Reading swaps in a minibinder against a bacterial Fido domain protein

The starting design is a 64-residue minibinder that lays two helices against a mostly helical surface of its target, a bacterial Fido domain-containing protein. Nothing here has been measured: the structures and all effects on binding come from computation.

Target sequence: MKLKYLTVQQLIEINKQVVLQVGGTNHGVQSVESLHVVIEQPAQIVFGHELYPTIWLKAAFILQKITKKHVFVDGNKRTALMASLYFVNQNGYQLINNKIVNQAGDFVLSVTNSPDNEETMQQIANWLQEIHKKSPSS

Starting design: MSEEEFLEGYKEFFERMARQQVEEELEEAGEEGDEEEIEEIEKEIARRSRRFFKQVAKILYDLR

In silico complex, binder last:
């Protein structure tokens, strides 16, 4: 099954929405290089292997790198969360219930305060997997 | 801004996102809607956006 990946336009639109929604004006890309890394790396194959072999690691990469890098001028936390959740939703998953999801804010704050490393990325992947289930086929 | 006002702003955005997805899928399939297909298309857009919107927008409100 071929995954649907985020586009540059989708990320920019998500960032614009989350910034404007709280009365901010400073939406927009701060690092074009980091933006392209976030868009391109989830599908990367290196030496015949997927660099991020599960949808959960791909989504975790998106969340972690938008959060930890200077991708946007403002709204990086909210953009990272929205983008990662939208990515898995496009690929046939949905959130399981509101009680677990109500703690998502605290989880994203913990990511902001954690090292930008693979151990944290795996923790994000585990969390994303825990809070989702497969959508009904119809 | 109230929670209700905050969530309403995201409702329109998620409907736009769902519409883009469905329209892209229809173009890839080579289909164009007639009146009966238009109604089913609008139902699908609403279904995709409604579930995702309620859960994600509330999370974003908590983060604001």
């Amino acid at each position: 099954m071929k995954l649907k990946y985020l586009t540059v336009q989708q990320l920019i639109e998500i960032n614009k929405q989350v910034v404007l929604q709280v009365g901010g004006t400073n939406h927009g890309v701060q690092s074009v290089e980091s933006l392209h890394v976030v868009i391109e790396q989830p599908a990367q194959i290196v030496f015949g292997h997927e660099l991020y072999p599960t949808i959960w690691l791909k989504a975790a990469f998106i969340l972690q790198k938008i959060t930890k890098k200077h991708v946007f001028v403002d709204g990086n936390k909210r953009t990272a969360l929205m983008a990662s959740l939208y990515f898995v939703n496009q690929n046939g998953y949905q959130l399981i219930n509101n009680k677990i999801v109500n703690q998502a804010g605290d989880f994203v704050l913990s990511v902001t305060n954690s090292p930008d490393n693979e151990e944290t990325m795996q923790q994000i992947a585990n969390w994303l997997q825990e809070i989702h289930k497969k959508s009904p086929s119809s | 801004m109230s929670e209700e006002e905050f969530l309403e702003g995201y409702k329109e955005f998620f409907e736009r996102m769902a519409r883009q997805q469905v329209e892209e899928e229809l173009e890839e399939a080579g289909e164009e809607g007639d009146e009966e297909e238009i109604e089913e298309i609008e139902k699908e857009i609403a279904r995709r956006s409604r579930r995702f919107f309620k859960q994600v927008a509330k999370i974003l409100y908590d983060l604001r």

On the binder's first helix, F6, Y10, F13, F14 and M17 cover a strip that includes target V22, V18, M82, I14 and Y86. On the second, F52, V56, I59, L60 and L63 lie along target L85, M82, L81 and R78. Target residues are always introduced as such, and all others belong to the binder; both chains have a Q21. Each mutant is compared with the parent sequence, the best design so far, and its swaps carry forward only if it is predicted to bind better.

Problem 1. What happens with Y10R in the first helix and I59L and D62N in the second?

Solution. The mutant is predicted to bind more weakly. In the parent sequence, Y10 rests on target Q17, V18, Q21 and M82, and I59 on target L81, V101 and A104, while D62 hardly participates. A charge may suit Y10's partly greasy site poorly, but the mutant cannot be placed reliably, so its contacts offer no explanation.

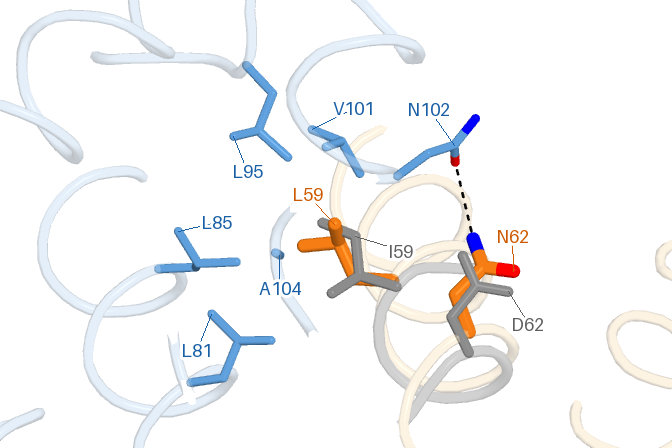
I59L and D62N near target L81, V101 and N102, with old side chains gray, new ones orange and target residues blue. The close-ups each come from a single predicted structure, whose polar contacts are dashed; the discussion ignores those that don't recur across predictions.

Problem 2. How do F6Y and I59M fare together?

Solution. They are predicted to boost binding, and both enter the parent sequence. M59 keeps isoleucine's partners and adds target L85 and L95, perhaps because a flexible, unbranched chain fits this hydrophobic patch better. Y6 holds on to target Q21 but leaves target V22, and L63 gains target V108. Neither swap can be credited alone.

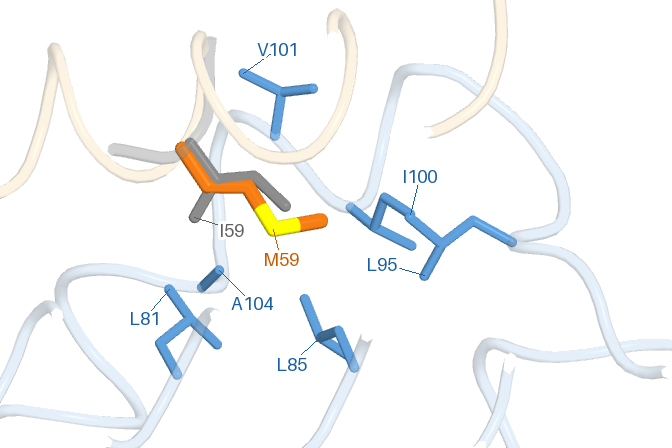
I59M among target L81, L85, L95, V101 and A104.

Problem 3. What follows from M17L, A18F and E24Q, all in the first helix?

Solution. This set is expected to help and is carried forward. Alanine at 18 has no stable partner, whereas phenylalanine reaches target Y86 and N89. L17 keeps target Y86 but loses target I14, and Q24 gives up a faint contact with target K4. The added aromatic surface plausibly outweighs those losses.

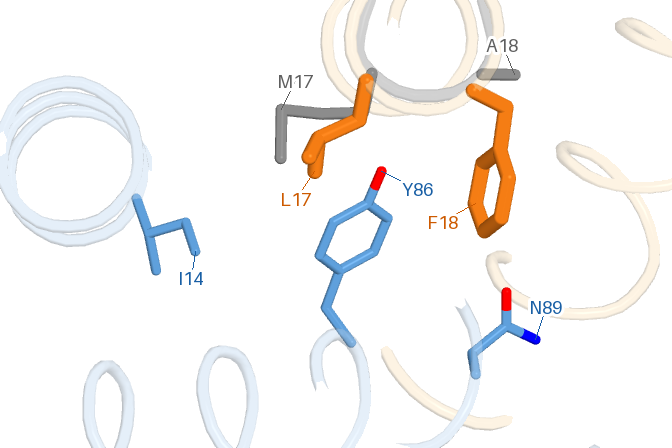
M17L and A18F beside target I14, Y86 and N89.

Problem 4. Y10L and F13L replace two first-helix rings with leucine. What is the effect?

Solution. The pair is predicted to diminish binding. L10 retains only target Q21, letting go of target Q17, V18 and M82, and L13 loses target I14. The smaller side chains seem to leave hydrophobic surface uncovered, and new polar links, including a salt bridge from R16 to target E13, apparently do not compensate.

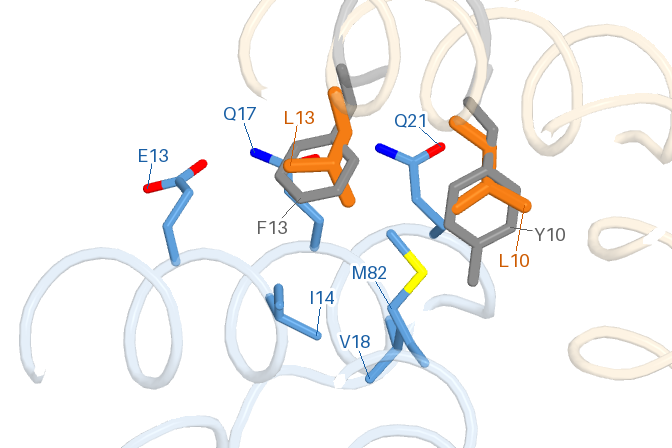
Y10L and F13L facing target I14, Q17, V18, Q21 and M82.

Problem 5. How does a mutant with Y10F, L60E and L63I compare?

Solution. Its predicted binding is far weaker. F10 keeps all of tyrosine's partners, but E60 loses target V18 and I63 loses target V108. Although E60 hydrogen-bonds to the backbone of target M82, it puts a charge where leucine had hydrophobic packing, and stripping water from that charge is probably costly.

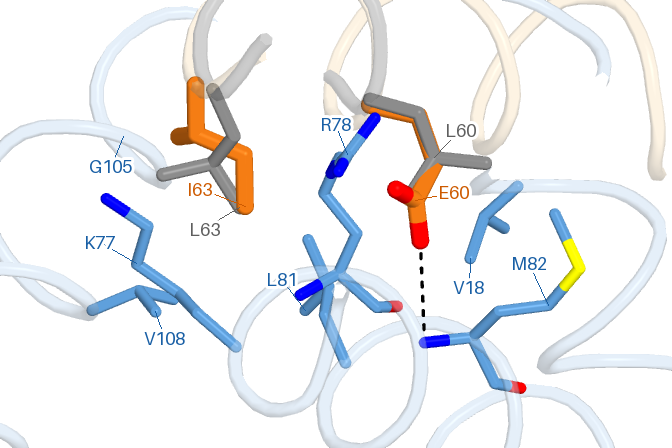
L60E and L63I near target V18, R78, M82 and V108.

Problem 6. What do F18Y and Q55E, one on each helix, do?

Solution. They are expected to hurt. Y18 preserves the ring's packing and hydrogen-bonds to target N89, but binder Q21 loses its own bond to that residue. E55 bonds to the backbone of target L95 instead of target I96, and the salt bridge from E28 to target K4 disappears. A new hydrogen bond may gain little when it displaces another.

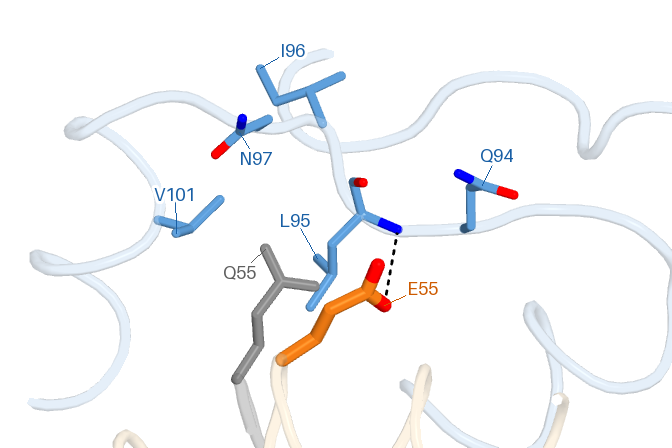
Q55E alongside target Q94, L95 and I96.

Problem 7. Which way do E5D, F14Y and L63F move the design?

Solution. They are predicted to diminish binding sharply. Y14 loses phenylalanine's contact with target M82, possibly because its hydroxyl fits badly in nonpolar surroundings. F63 reaches target K77 and bonds with target R78 through the backbone, but leaves target L81. Position 5 has only a marginal contact to lose.

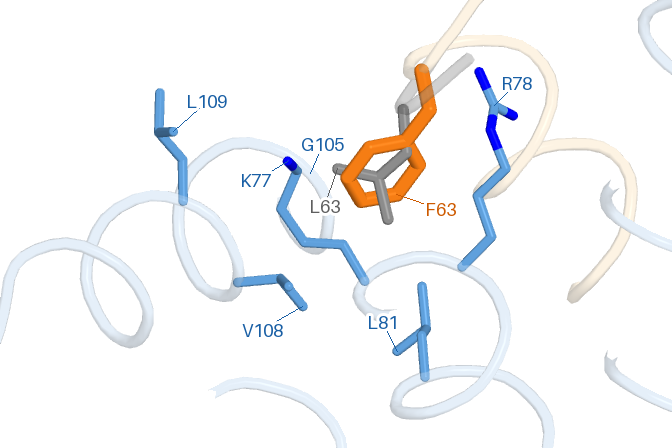
L63F amid target K77, R78, L81, G105 and V108.

Problem 8. What is the result of F18V, E44T and L63N?

Solution. Much weaker binding is predicted. V18 no longer reaches target Y86 or N89. Polar N63 merely grazes target R78 and G105, where leucine rests on both and on target L81 and V108. Position 44 is peripheral, so the two vacated packing sites are the likelier causes.

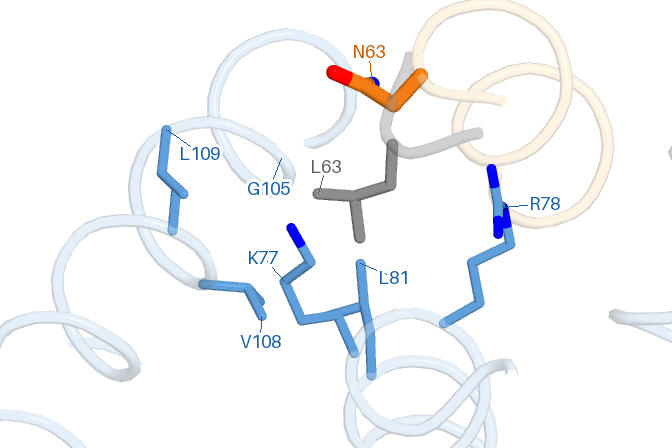
L63N with target R78, L81, G105 and V108.

Problem 9. How do Y10L, E12P and F13L act together in the first helix?

Solution. This mutant is predicted to bind more tightly and becomes the parent sequence. It differs from the mutant of Problem 4 only by E12P, so proline makes the difference in this background, despite having no stable target contact. L10 now keeps target Q17, V18 and Q21, losing only target M82, and L13 keeps all of phenylalanine's partners. M1 also gains target Q21, and R16 again pairs with target E13. Proline tends to bend or interrupt helices, which may let the leucines settle closer.

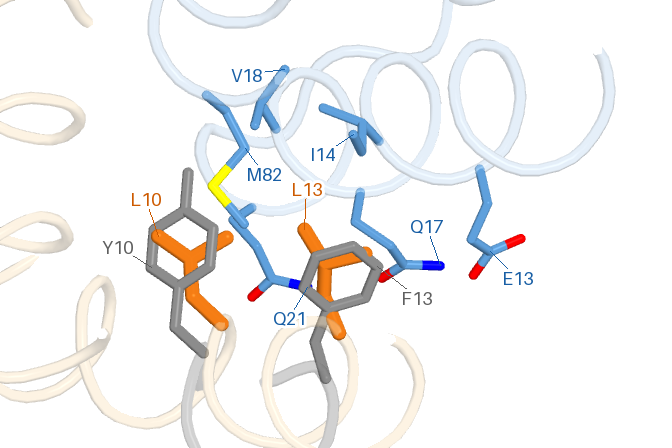
Y10L and F13L against target E13, I14, Q17, V18 and Q21.

Problem 10. What comes of Y6F, G9A and L10F?

Solution. They are expected to hurt considerably. F6 keeps tyrosine's partners, and F10 adds target M82, though F52 loses it. A9 now leans on target Q21, and its backbone hydrogen bond moves from there to target Q17. The contacts hardly explain so large a drop; extra bulk near the proline may disturb how the helix sits.

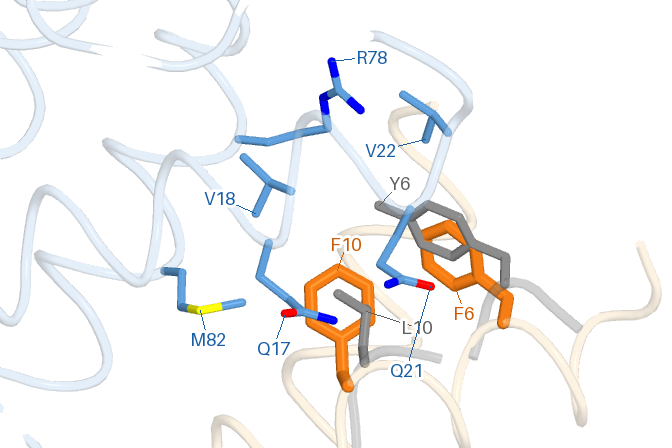
Y6F and L10F near target V18, Q21, V22 and M82.

Problem 11. L13F and L17M restore two starting residues. How do they fare with F18I?

Solution. Predicted binding falls steeply. F13 meets the same residues as leucine, and M17 loses target Q10. I18 leaves target Y86 and only brushes target N89. This echoes valine at 18 and suggests that short, branched chains cannot replace the ring, though the swap is not isolated.

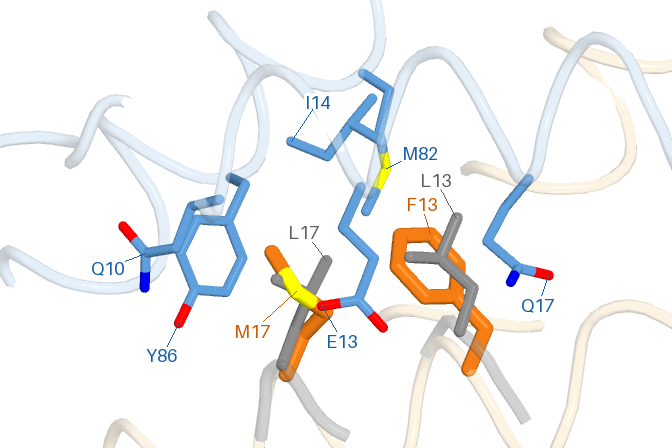
L13F and L17M by target Q10, I14, M82 and Y86.

Problem 12. What is the effect of G9N, Q20S and, at the binder's tail, R64W?

Solution. The mutant is predicted to bind far more weakly. N9 touches target Q21 but lacks glycine's backbone hydrogen bond to it, and the shorter S20 loses the bond to target Q10. W64 rests on target V22 as arginine does, so its large ring brings no new partner to offset these losses.

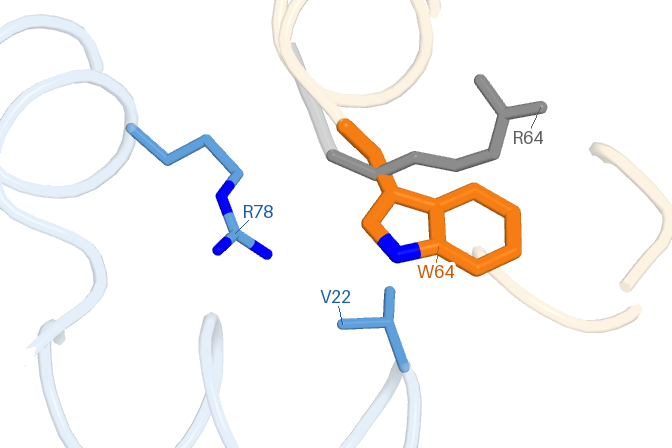
R64W next to target V22 and R78.

Problem 13. How does the design respond to Y6H, Q21Y and L63T?

Solution. These swaps are expected to hurt badly. Leucine at 63 spans target K77, R78, L81, G105, V108 and L109, while small, polar threonine retains only target R78, probably a major loss. H6 leaves target V22. Y21 gains target K4 and a bond to the backbone of target Q90, but forfeits the bond to target N89.

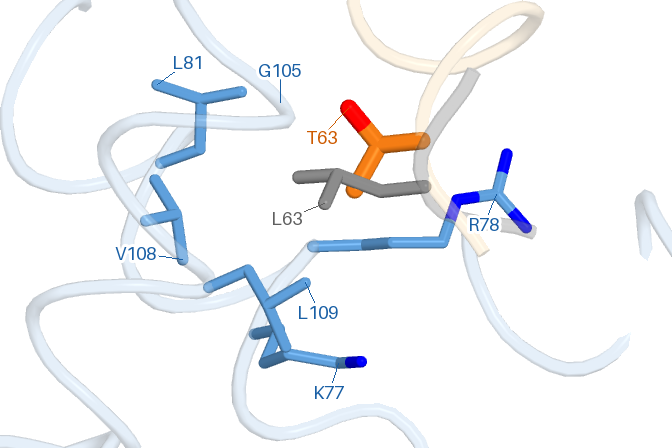
L63T among target K77, R78, L81, V108 and L109.

Problem 14. What happens with L13W, L60I and L63Q?

Solution. A large loss of binding is predicted. W13 keeps leucine's partners and I60 adds target V18, but Q63 holds only target R78. L17 also loses target Q10 and I14, perhaps displaced by the tryptophan one turn away. Once more, a polar residue at 63 leaves the hydrophobic pocket largely unused.

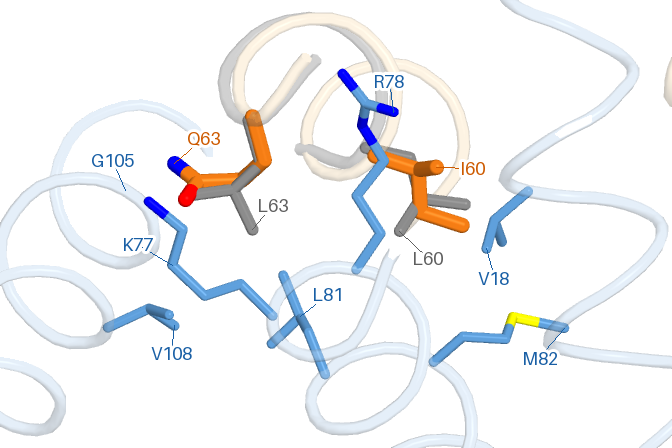
L60I and L63Q near target V18, R78, L81 and M82.

Problem 15. What do L17V, F18L and E28R do along the first helix?

Solution. They are predicted to diminish binding greatly. V17 keeps target Y86 but falls short of target Q10 and I14, and L18 has no lasting contact. R28 replaces a salt bridge to target K4 with two neighbouring positive charges. Any of the three could contribute.

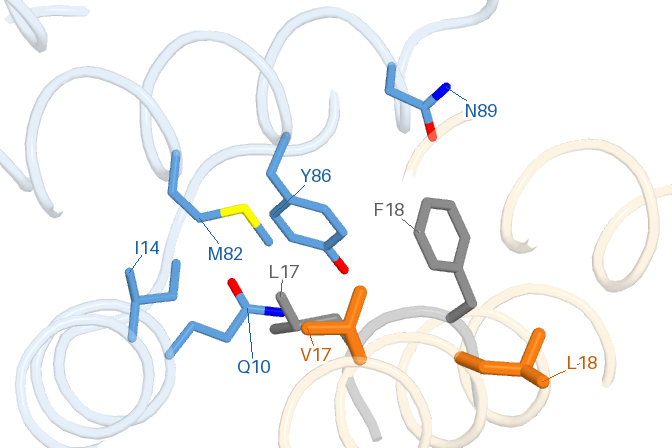
L17V and F18L facing target Q10, I14, Y86 and N89.

Problem 16. Where do Q24M, L60M and L63I leave the design?

Solution. It is predicted to bind much more weakly. M24 still meets target K4 and M60 adds target V18, but I63 loses target V108 and L109, and hydrogen bonds from binder G9 and Q21 vanish. Isoleucine also misses target V108 in Problem 5, suggesting that this pocket needs leucine's shape as well as its hydrophobicity.

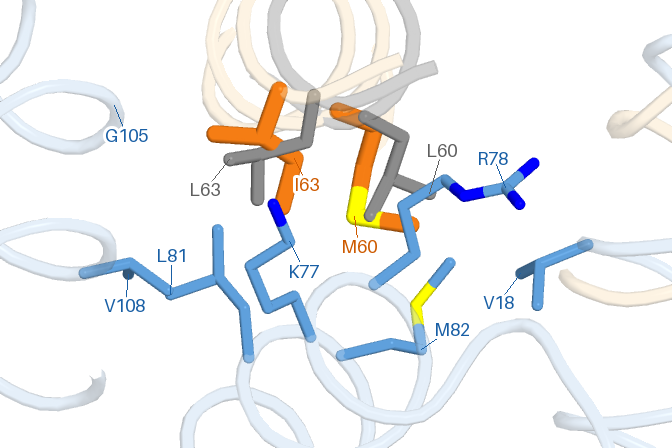
L60M and L63I with target V18, R78, M82 and V108.

Problem 17. How do R51K, F52D and L60F, all in the second helix, fare?

Solution. They are expected to hurt severely, and no dependable bound arrangement emerges to show why. In the parent sequence, F52 covers target M82, L85, Y86 and N89, a largely nonpolar site that aspartate should suit poorly. F60 might crowd leucine's place against target R78 and M82, whereas R51 has little contact to lose.

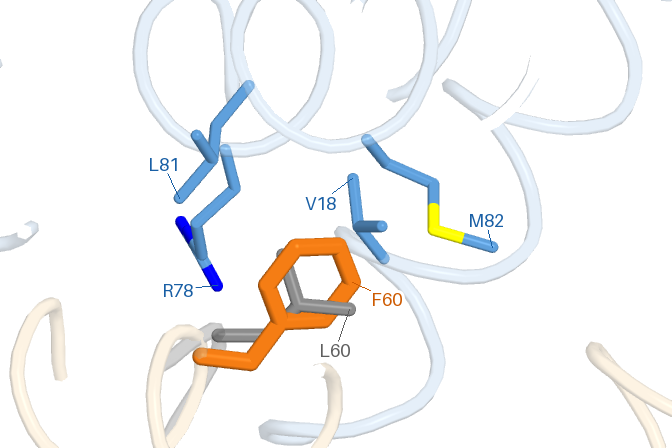
L60F beside target V18, R78, L81 and M82.

Problem 18. What follows from F18M, Q20V and R64P?

Solution. Weaker binding is predicted. M18 keeps target Y86 but loses target N89, so its long chain seems only a partial substitute for the ring. Valine's side chain cannot make Q20's hydrogen bond to target Q10, and P64 trades target V22 for glancing contacts.

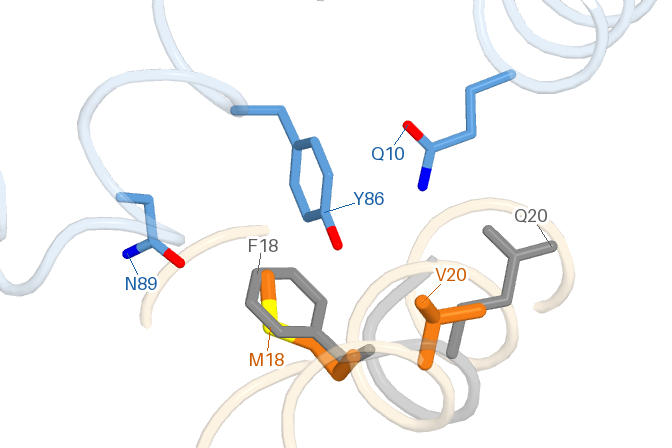
F18M and Q20V near target Q10, Y86 and N89.

Problem 19. What is the outcome of K11R and Q21T in the first helix?

Solution. The pair is predicted to diminish binding strongly. Position 11 has no stable contact before or after. T21 exchanges the hydrogen bond to target N89 for bonds to target Y86 and Q90, and E25 replaces E28 opposite target K4. Farther off, G9 loses its bond to target Q21 and L10 leaves target V18. The helix may shift, but the local contacts do not explain the size of the loss.

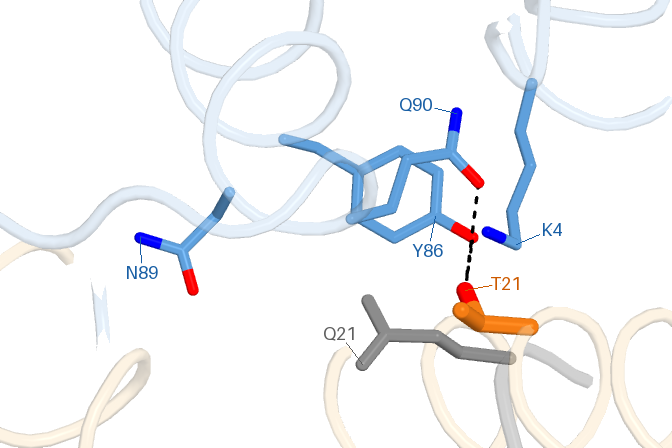
Q21T amid target K4, Y86, N89 and Q90.

The best design is the mutant of Problem 9, which is predicted to bind far more tightly than the start and has a confidently modelled interface. It carries F6Y, Y10L, E12P, F13L, M17L, A18F, E24Q and I59M.

Final design: MSEEEYLEGLKPLFERLFRQQVEQELEEAGEEGDEEEIEEIEKEIARRSRRFFKQVAKMLYDLR

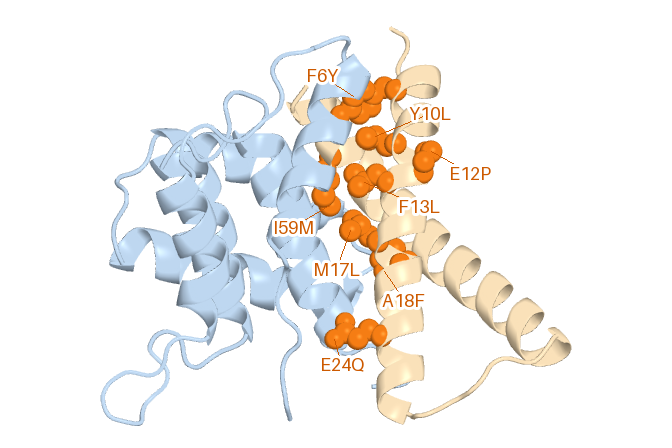
The whole final complex, with the target pale blue, the binder pale orange and side chains that differ from the start as orange spheres.

Because the swaps come in groups, most preferences at single positions are inferences. On the first helix, the predictions favor leucines at 10, 13 and 17 along target V18, I14 and Y86, with the first two paying off only alongside P12. They also favor phenylalanine at 14 against target M82 and at 18 against target Y86 and N89. On the second helix, they favor an aromatic F52, a flexible M59 near target L81 and V101, L60 on target R78 and M82, and L63 reaching target V108 and L109.

Around this hydrophobic core, the predictions favor keeping G9 small, Q20 and Q21 bonded to target Q10 and N89, Q55 against the target's strand, and R16 and E28 opposite target E13 and K4. They argue against charges at 52 or 60, a positive residue at 28, nonaromatic side chains at 18, and polar, bulkier or differently branched replacements for leucine at 63.